# Shaping a minibinder for a DUF5615 protein

An aspartate sits on a strand of the target, a bacterial DUF5615 domain-containing protein, with hydrophobic side chains and other acidic residues nearby. A 73-residue helical minibinder is modelled against this site.

Target sequence: MKVEQRQMIERVIAREAIKGLLADDFKISVFDGEQTTLADSIDAAAIEAAMFTTDEDQLHVTHKHVNEKGWVLFIYGNDGHDVIADHTTNMEQSLKGASELADKIADEDPATLAQVLANLAQDLAREDHLPAD

Starting binder: MRKPTEEDKEFMIRVLKEYEKRYPYPARFIAERLKRGFGSEEGISSVVRKRALRFIKKYGTEEIYERFKEILQ

Predicted structure:
């Protein structure tokens, strides 16, 4: 798998994770392994833009309304579908969409993987041109 | 997933240590994430459970895979 294809997979899965977390009313901080580069954001585009600058990110999440928090660890540079490396178990529901996408990519046979990657590349291009919300 | 016994934890770590000889990064990484889950009140995350099961399904025997599945699912 080419680096560009792996990075596309990582980004699409990260977008699904951000979407699920925000839909469950979490605010998201981005920790890049050394410092917090974005704090308590609900802006999906800003969160994604803060990610992918090092070989890992940890999203620290705090719920808007109740005393609930967690984290999601992203590690880049392996197989792509495995970009979400670990998380607190209370994030399972919020990460369901990202996990289902990761499973689909991980379970694809090589013959169909090229089409899956082409569809993901097209989906990324469309999302980059759409307004947030 | 049921709470792993100390025997379950030792078994899984021992198996992964054997596979580290041929697959050093994947086996070591999975063992490290399992150990984090063993030491936490919350348990092992679903992504770590899935990664462990995929690895053992691909490289392990059916007996080892079924044992991992019983513990992690």
């Amino acid at each position: 798998m080419k680096v560009e294809q792996r990075q596309m997979i990582e980004r699409v899965i990260a977008r699904e994770a951000i979407k699920g977390l925000l839909a469950d009313d979490f605010k998201i901080s981005v920790f890049d392994g050394e410092q917090t580069t974005l704090a308590d954001s609900i802006d999906a585009a800003a969160i994604e833009a803060a990610m992918f600058t090092t070989d890992e990110d940890q999203l620290h999440v705090t719920h808007k309304h109740v005393n609930e928090k967690g984290w999601v660890l992203f590690i880049y540079g392996n197989d792509g579908h495995d970009v979400i490396a670990d998380h607190t178990t209370n994030m399972e529901q919020s990460l369901k969409g990202a996990s289902e996408l990761a499973d689909k990519i991980a379970d694809e046979d090589p013959a169909t993987l090229a089409q899956v990657l082409a569809n993901l590349a097209q989906d990324l291009a469309r999302e980059d041109h759409l307004p947030a919300d | 997933m049921r709470k792993p016994t100390e025997e379950d934890k030792e078994f899984m770590i021992r198996v992964l240590k054997e596979y580290e000889k041929r697959y050093p990064y994947p086996a070591r990484f999975i063992a490290e994430r399992l150990k984090r889950g063993f030491g936490s009140e919350e348990g092992i995350s679903s992504v770590v459970r899935k990664r462990a099961l995929r690895f053992i399904k691909k490289y392990g025997t059916e007996e080892i895979y079924e044992r991992f599945k019983e513990i992690l699912q």

All structures are computed, and each change in binding is a prediction model's judgment of the interface rather than a measurement. Each candidate mutates the binder, starting from the best design so far, and is compared with that design. Mutations carry forward only where stated.

## Candidate 1

Problem: Binder Phe29 rests on target Ile75 and Ala85, Arg49 grazes target Glu92, and Lys50 forms a salt bridge with target Asp103. What do F29I, R49F and K50N do together?

Solution: Predicted binding is about unchanged, so the starting design stays. Ile29 keeps only Ile75, and positions 49 and 50 disengage. New contacts, including binder Tyr25 with target Tyr76 and Asn78, may compensate.

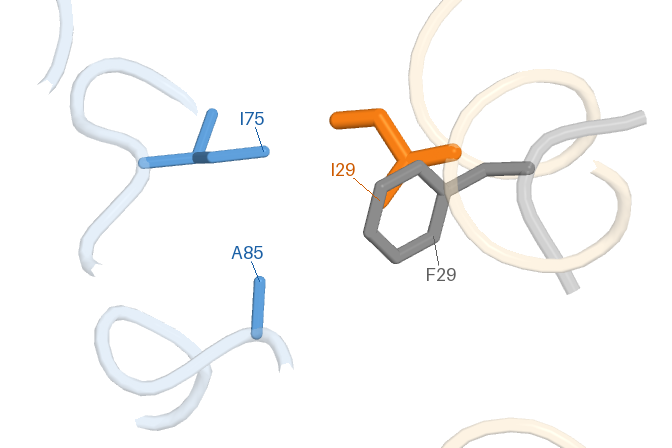
F29I beside target Ile75 and Ala85, with the old side chain gray, the new one orange and target residues blue. Here and below, any dashes link polar atoms that lie close in one sampled model; a bond that most other predictions lack is treated as absent in the text.

## Candidate 2

Problem: Binder Val47, in helix 3, lies against target Ile84, Asp86 and His87. How does V47A fare?

Solution: It is predicted to boost binding greatly and is kept. Ala47 touches only Ile84, so the contacts alone do not explain the gain. Perhaps the smaller side chain lets the helix settle more comfortably.

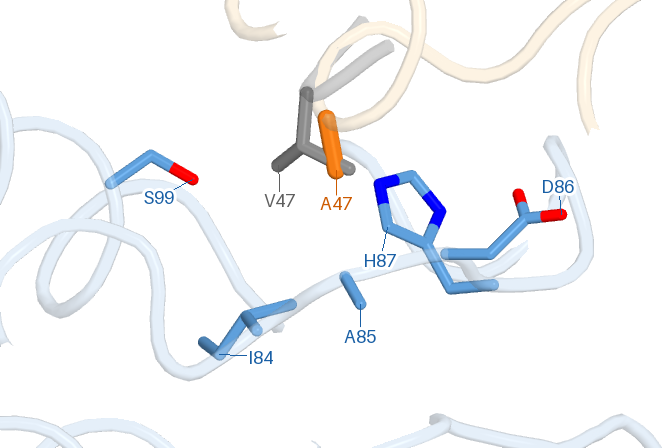
V47A with target Ile84, Asp86 and His87.

## Candidate 3

Problem: Ser45, in a binder loop, hydrogen-bonds to target Asp86 and touches target His87. What follows from S45E?

Solution: This is expected to hurt badly. The binder can no longer be placed reliably, possibly because the acidic surroundings repel glutamate.

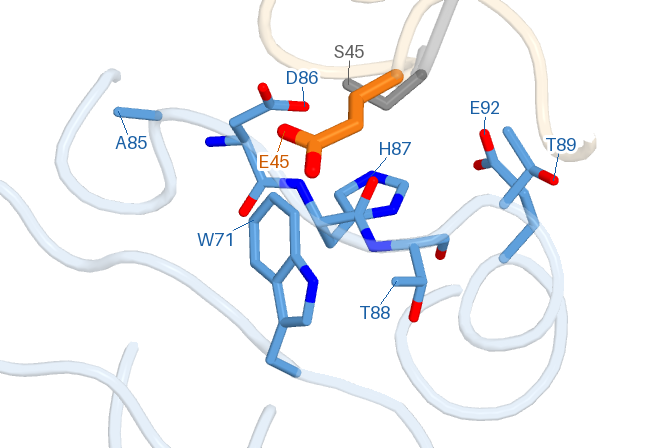
S45E laid onto the earlier pose, near target Asp86, His87 and Glu92.

## Candidate 4

Problem: Binder Arg33, in helix 2, forms a salt bridge with target Asp86. What does R33V do?

Solution: The mutation is computed to be unfavorable. Short, uncharged valine only brushes Asp86, and the lost charge pairing is the likely cost.

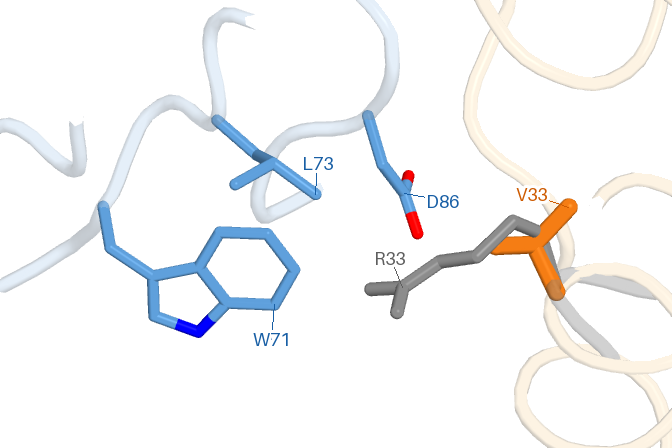
R33V with target Trp71, Leu73 and Asp86.

## Candidate 5

Problem: Binder Ser45 contacts target Asp86 and His87, Ala47 touches target Ile84, and Arg51 pairs with target Asp82. What happens with S45L, A47L and R51W?

Solution: Together they are predicted to diminish binding sharply, and no dependable pose emerges. Added bulk and a lost salt bridge are both plausible causes.

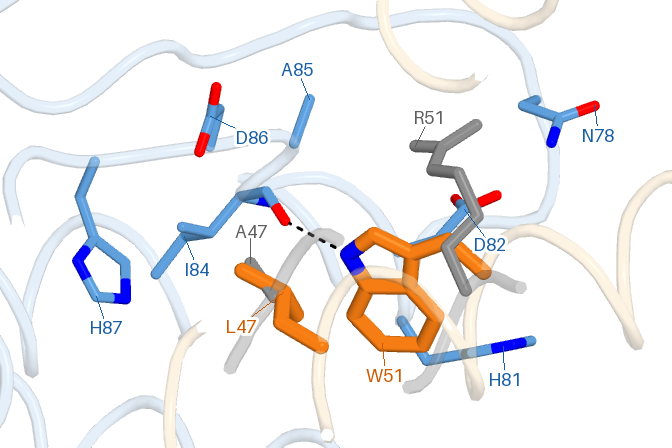
R51W and A47L near target Asp82, Ile84 and His87.

## Candidate 6

Problem: Binder Ser45 bonds to target Asp86 and Arg51 to target Asp82, while Ile64, in helix 4, has no stable target contact. How do S45P, R51S and I64L fare?

Solution: The combination is computed to be highly unfavorable, with the binder's placement uncertain. Losing arginine's hold on Asp82 may be responsible, though no mutation is isolated.

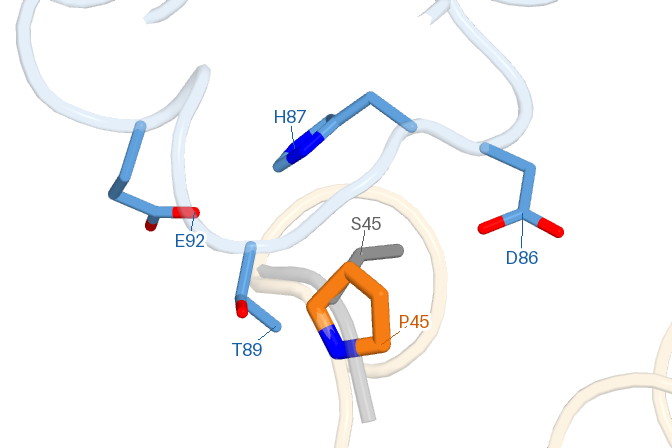
S45P with target Asp86, His87, Thr89 and Glu92.

## Candidate 7

Problem: Binder loop residue Glu42 touches and hydrogen-bonds to target Thr89. What does reversing its charge with E42R do?

Solution: The reversal is expected to hurt. Arg42 contacts target Thr89 and Asn90, but binder Arg54 loses its salt bridge to target Asp107. A small shift of the binder may outweigh the local gain.

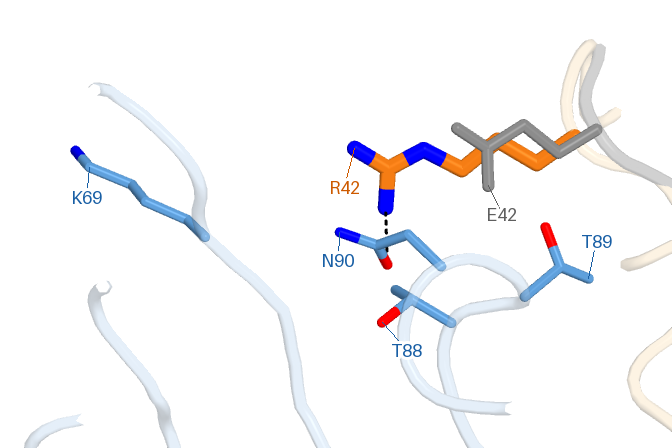
E42R beside target Thr89 and Asn90.

## Candidate 8

Problem: Binder Arg51, in helix 3, holds target Asp82 through a salt bridge and a hydrogen bond to its backbone. What about R51F alone?

Solution: It is predicted to diminish binding severely, leaving no trustworthy pose. Phenylalanine can form neither polar interaction, which suggests that arginine serves as an anchor.

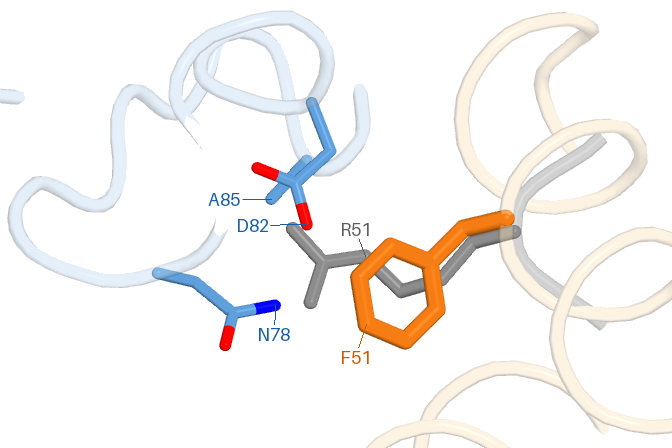
R51F laid onto the earlier pose, near target Asn78, Asp82 and Ala85.

## Candidate 9

Problem: Binder Val48, in helix 3, sits against target Asp86. What comes of placing a positive charge there with V48R?

Solution: The result is computed to be very unfavorable, and the docking becomes uncertain. Despite its complementary charge, arginine may be too large for this spot.

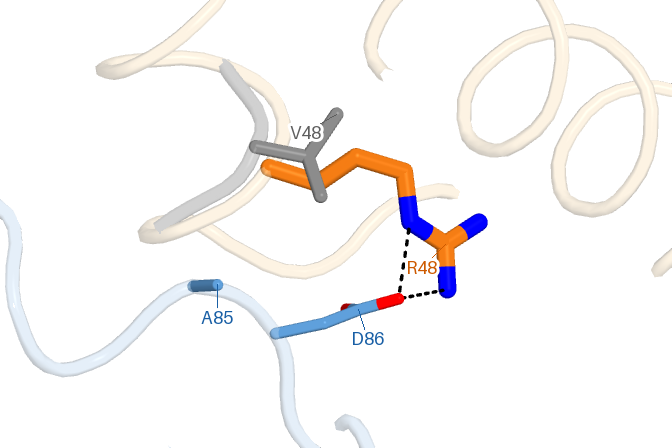
V48R with target Ala85 and Asp86.

## Candidate 10

Problem: In the binder's loop, Ser40 has no lasting target contact and Glu42 hydrogen-bonds to target Thr89. What do S40N and E42D do?

Solution: The pair is expected to help, and both carry forward. Asn40 grazes Thr89, Asp42 rests on it without the hydrogen bond, and binder Ala47 gains target Ala85. The loop may fit better, though neither mutation can be credited alone.

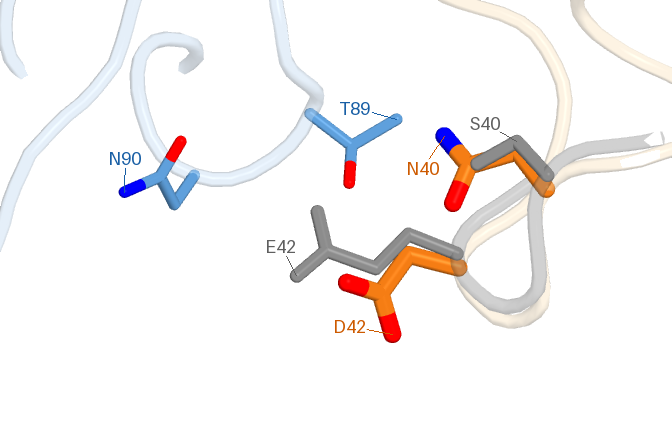
E42D and S40N near target Thr89 and Asn90.

## Candidate 11

Problem: Binder Phe29, in helix 2, covers target Ile75 and Ala85. How does adding a hydroxyl with F29Y turn out?

Solution: It is predicted to diminish binding greatly. Tyr29 and binder Ala47 both lose Ala85, and binder Arg51 loses its hydrogen bond to the backbone of target Asp82. A polar hydroxyl probably suits this hydrophobic patch poorly.

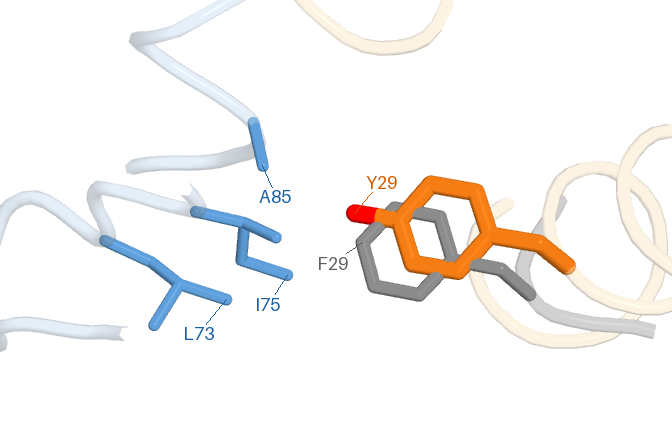
F29Y with target Leu73, Ile75 and Ala85.

## Candidate 12

Problem: Binder Asn40 and Arg49 skim target Thr89 and Glu92 respectively, and Ser45 bonds to target Asp86. What is the effect of N40E, S45G and R49H?

Solution: This set is expected to hurt considerably. Positions 40 and 49 lose contact, and Gly45 only brushes target His87, Thr89 and Glu92. A floppier loop or a more negative binder could be to blame.

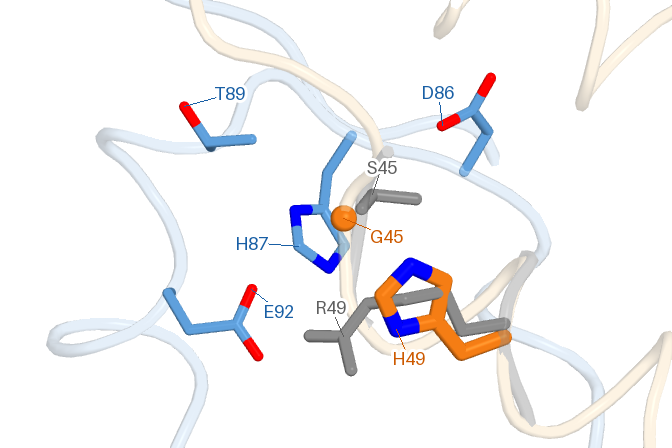
S45G and R49H near target His87, Thr89 and Glu92.

## Candidate 13

Problem: Binder Tyr25 and Ile56 lack consistent target contacts, while Ser45 engages target Asp86 and His87. How do Y25D, S45P and I56M fare?

Solution: They are computed to be favorable, and all three are kept. Pro45 lies against target His87 and Thr89. Binder Arg36 now touches target Trp71, pairs with Asp86 and hydrogen-bonds to the His87 backbone. Proline may stiffen the loop usefully, though its share is not isolated. Serine's hydrogen bond appears dispensable, which points suspicion toward R51S in candidate 6.

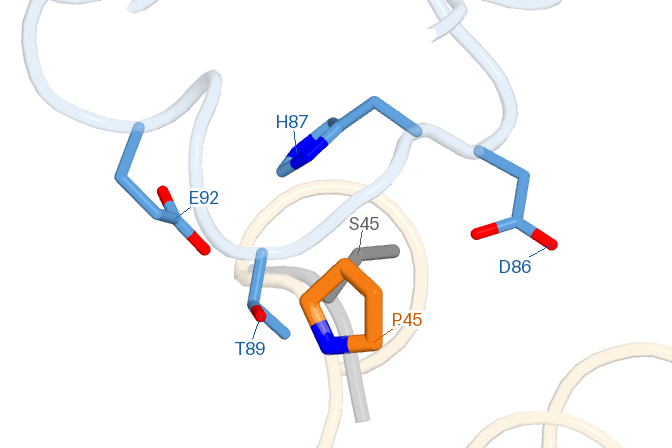
S45P beside target Asp86, His87, Thr89 and Glu92.

## Candidate 14

Problem: Binder Arg33 pairs with target Asp86, and Asp42 rests on target Thr89. What do R33K and D42T bring?

Solution: They are predicted to diminish binding steeply, with no reliable placement. Lysine keeps the charge but may lack arginine's reach and geometry, and threonine could also contribute.

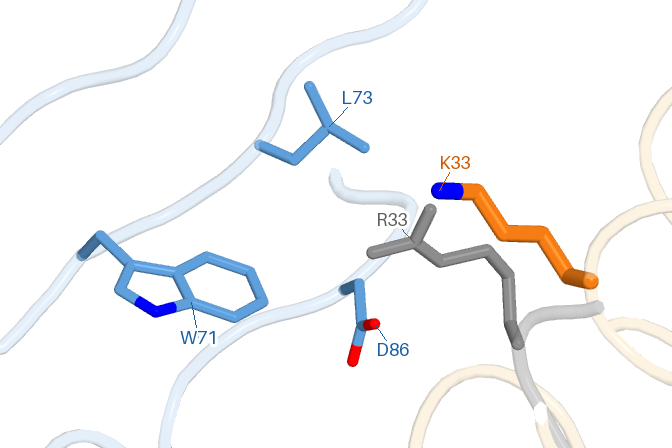
R33K with target Trp71, Leu73 and Asp86.

## Candidate 15

Problem: Binder Ser46 hydrogen-bonds to target Glu92 through both backbone and side chain, and Val48 touches target Asp86. What happens with S46T and V48M?

Solution: These mutations are expected to hurt greatly, and the pose is left in doubt. Both enlarge side chains at the start of helix 3, where room may be scarce.

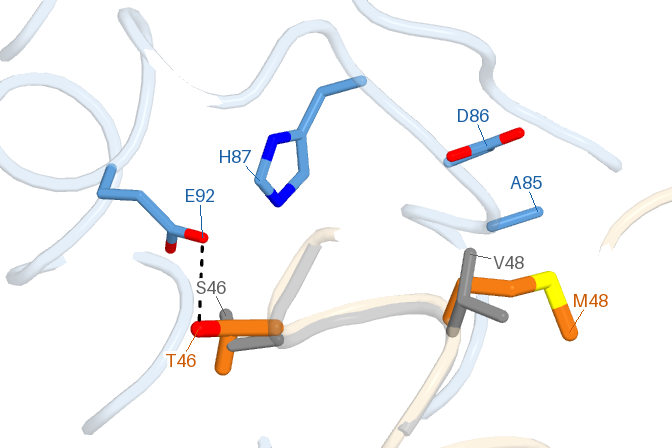
S46T and V48M near target Asp86 and Glu92.

## Candidate 16

Problem: Binder Phe29 now covers target Leu73, Ile75 and Ala85, while Arg51 holds target Asp82. How do F29Y and R51S combine?

Solution: The pairing is computed to be strongly unfavorable. No convincing complex forms, plausibly because a hydrophobic contact and a salt bridge are disturbed at once.

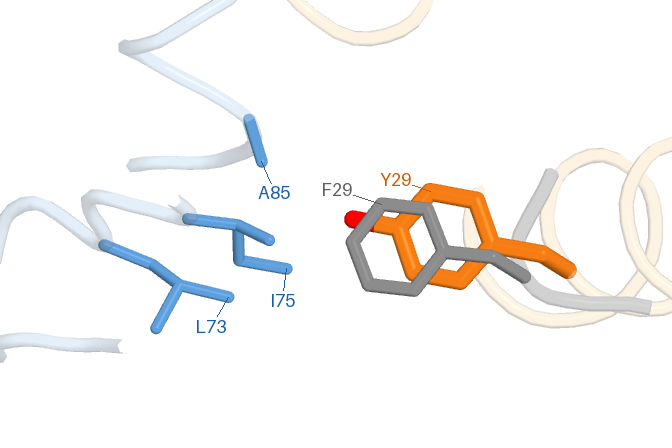
F29Y beside target Leu73, Ile75 and Ala85.

## Candidate 17

Problem: Binder loop residue Gly43 makes only glancing contact with target Thr89. What does G43R do?

Solution: It is predicted to diminish binding drastically, leaving the binder's position unresolved. So slight a contact does not explain this, but the loop may need backbone angles that glycine adopts most easily.

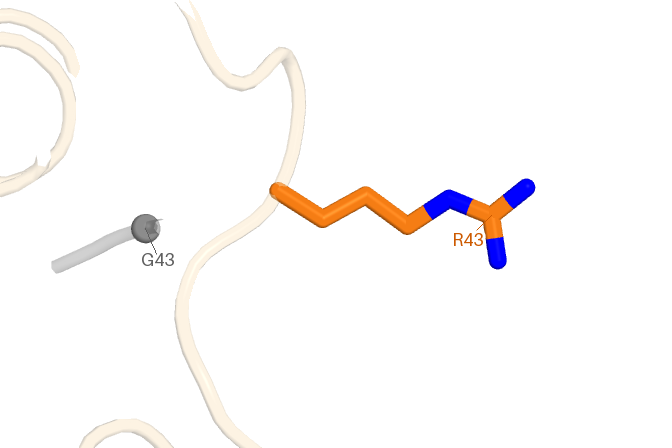
G43R laid onto the earlier pose, with no target residue close enough to draw.

## What this target wants from a binder

The best design overall is candidate 13, which carries Y25D, S40N, E42D, S45P, V47A and I56M. Its interface is modelled with confidence, and its predicted binding is far better than that of the starting design.

Final binder: MRKPTEEDKEFMIRVLKEYEKRYPDPARFIAERLKRGFGNEDGIPSAVRKRALRFMKKYGTEEIYERFKEILQ

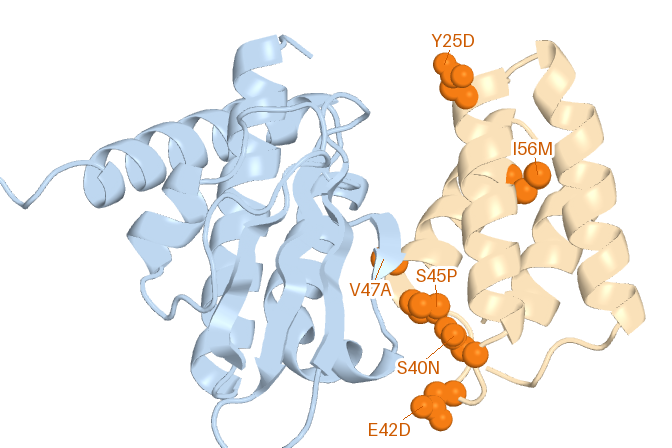
The final complex, with the target pale blue, the binder pale orange and side chains that differ from the start as orange spheres.

The predictions favor long, positive side chains facing the target's aspartates. Binder Arg33 and Arg36 meet target Asp86, and Arg51 meets target Asp82. Binder Lys50 and Arg54 pair with target Asp103, although Lys50 is replaceable in one combination.

The target's hydrophobic patch of Leu73, Ile75 and Ala85 favors a nonpolar partner such as binder Phe29. The start of the binder's third helix does best with compact residues: Ser46 bonding to target Glu92, Ala47 on target Ile84 and Ala85, and Val48 on target Asp86. In the preceding loop, the favored combination keeps Gly43 and sets Asp42 and Pro45 against target Thr89.

The predictions argue against tyrosine at binder position 29, arginine at 42 or 43, glutamate at 45, added bulk from 46 to 48, and giving up Arg33 or Arg51.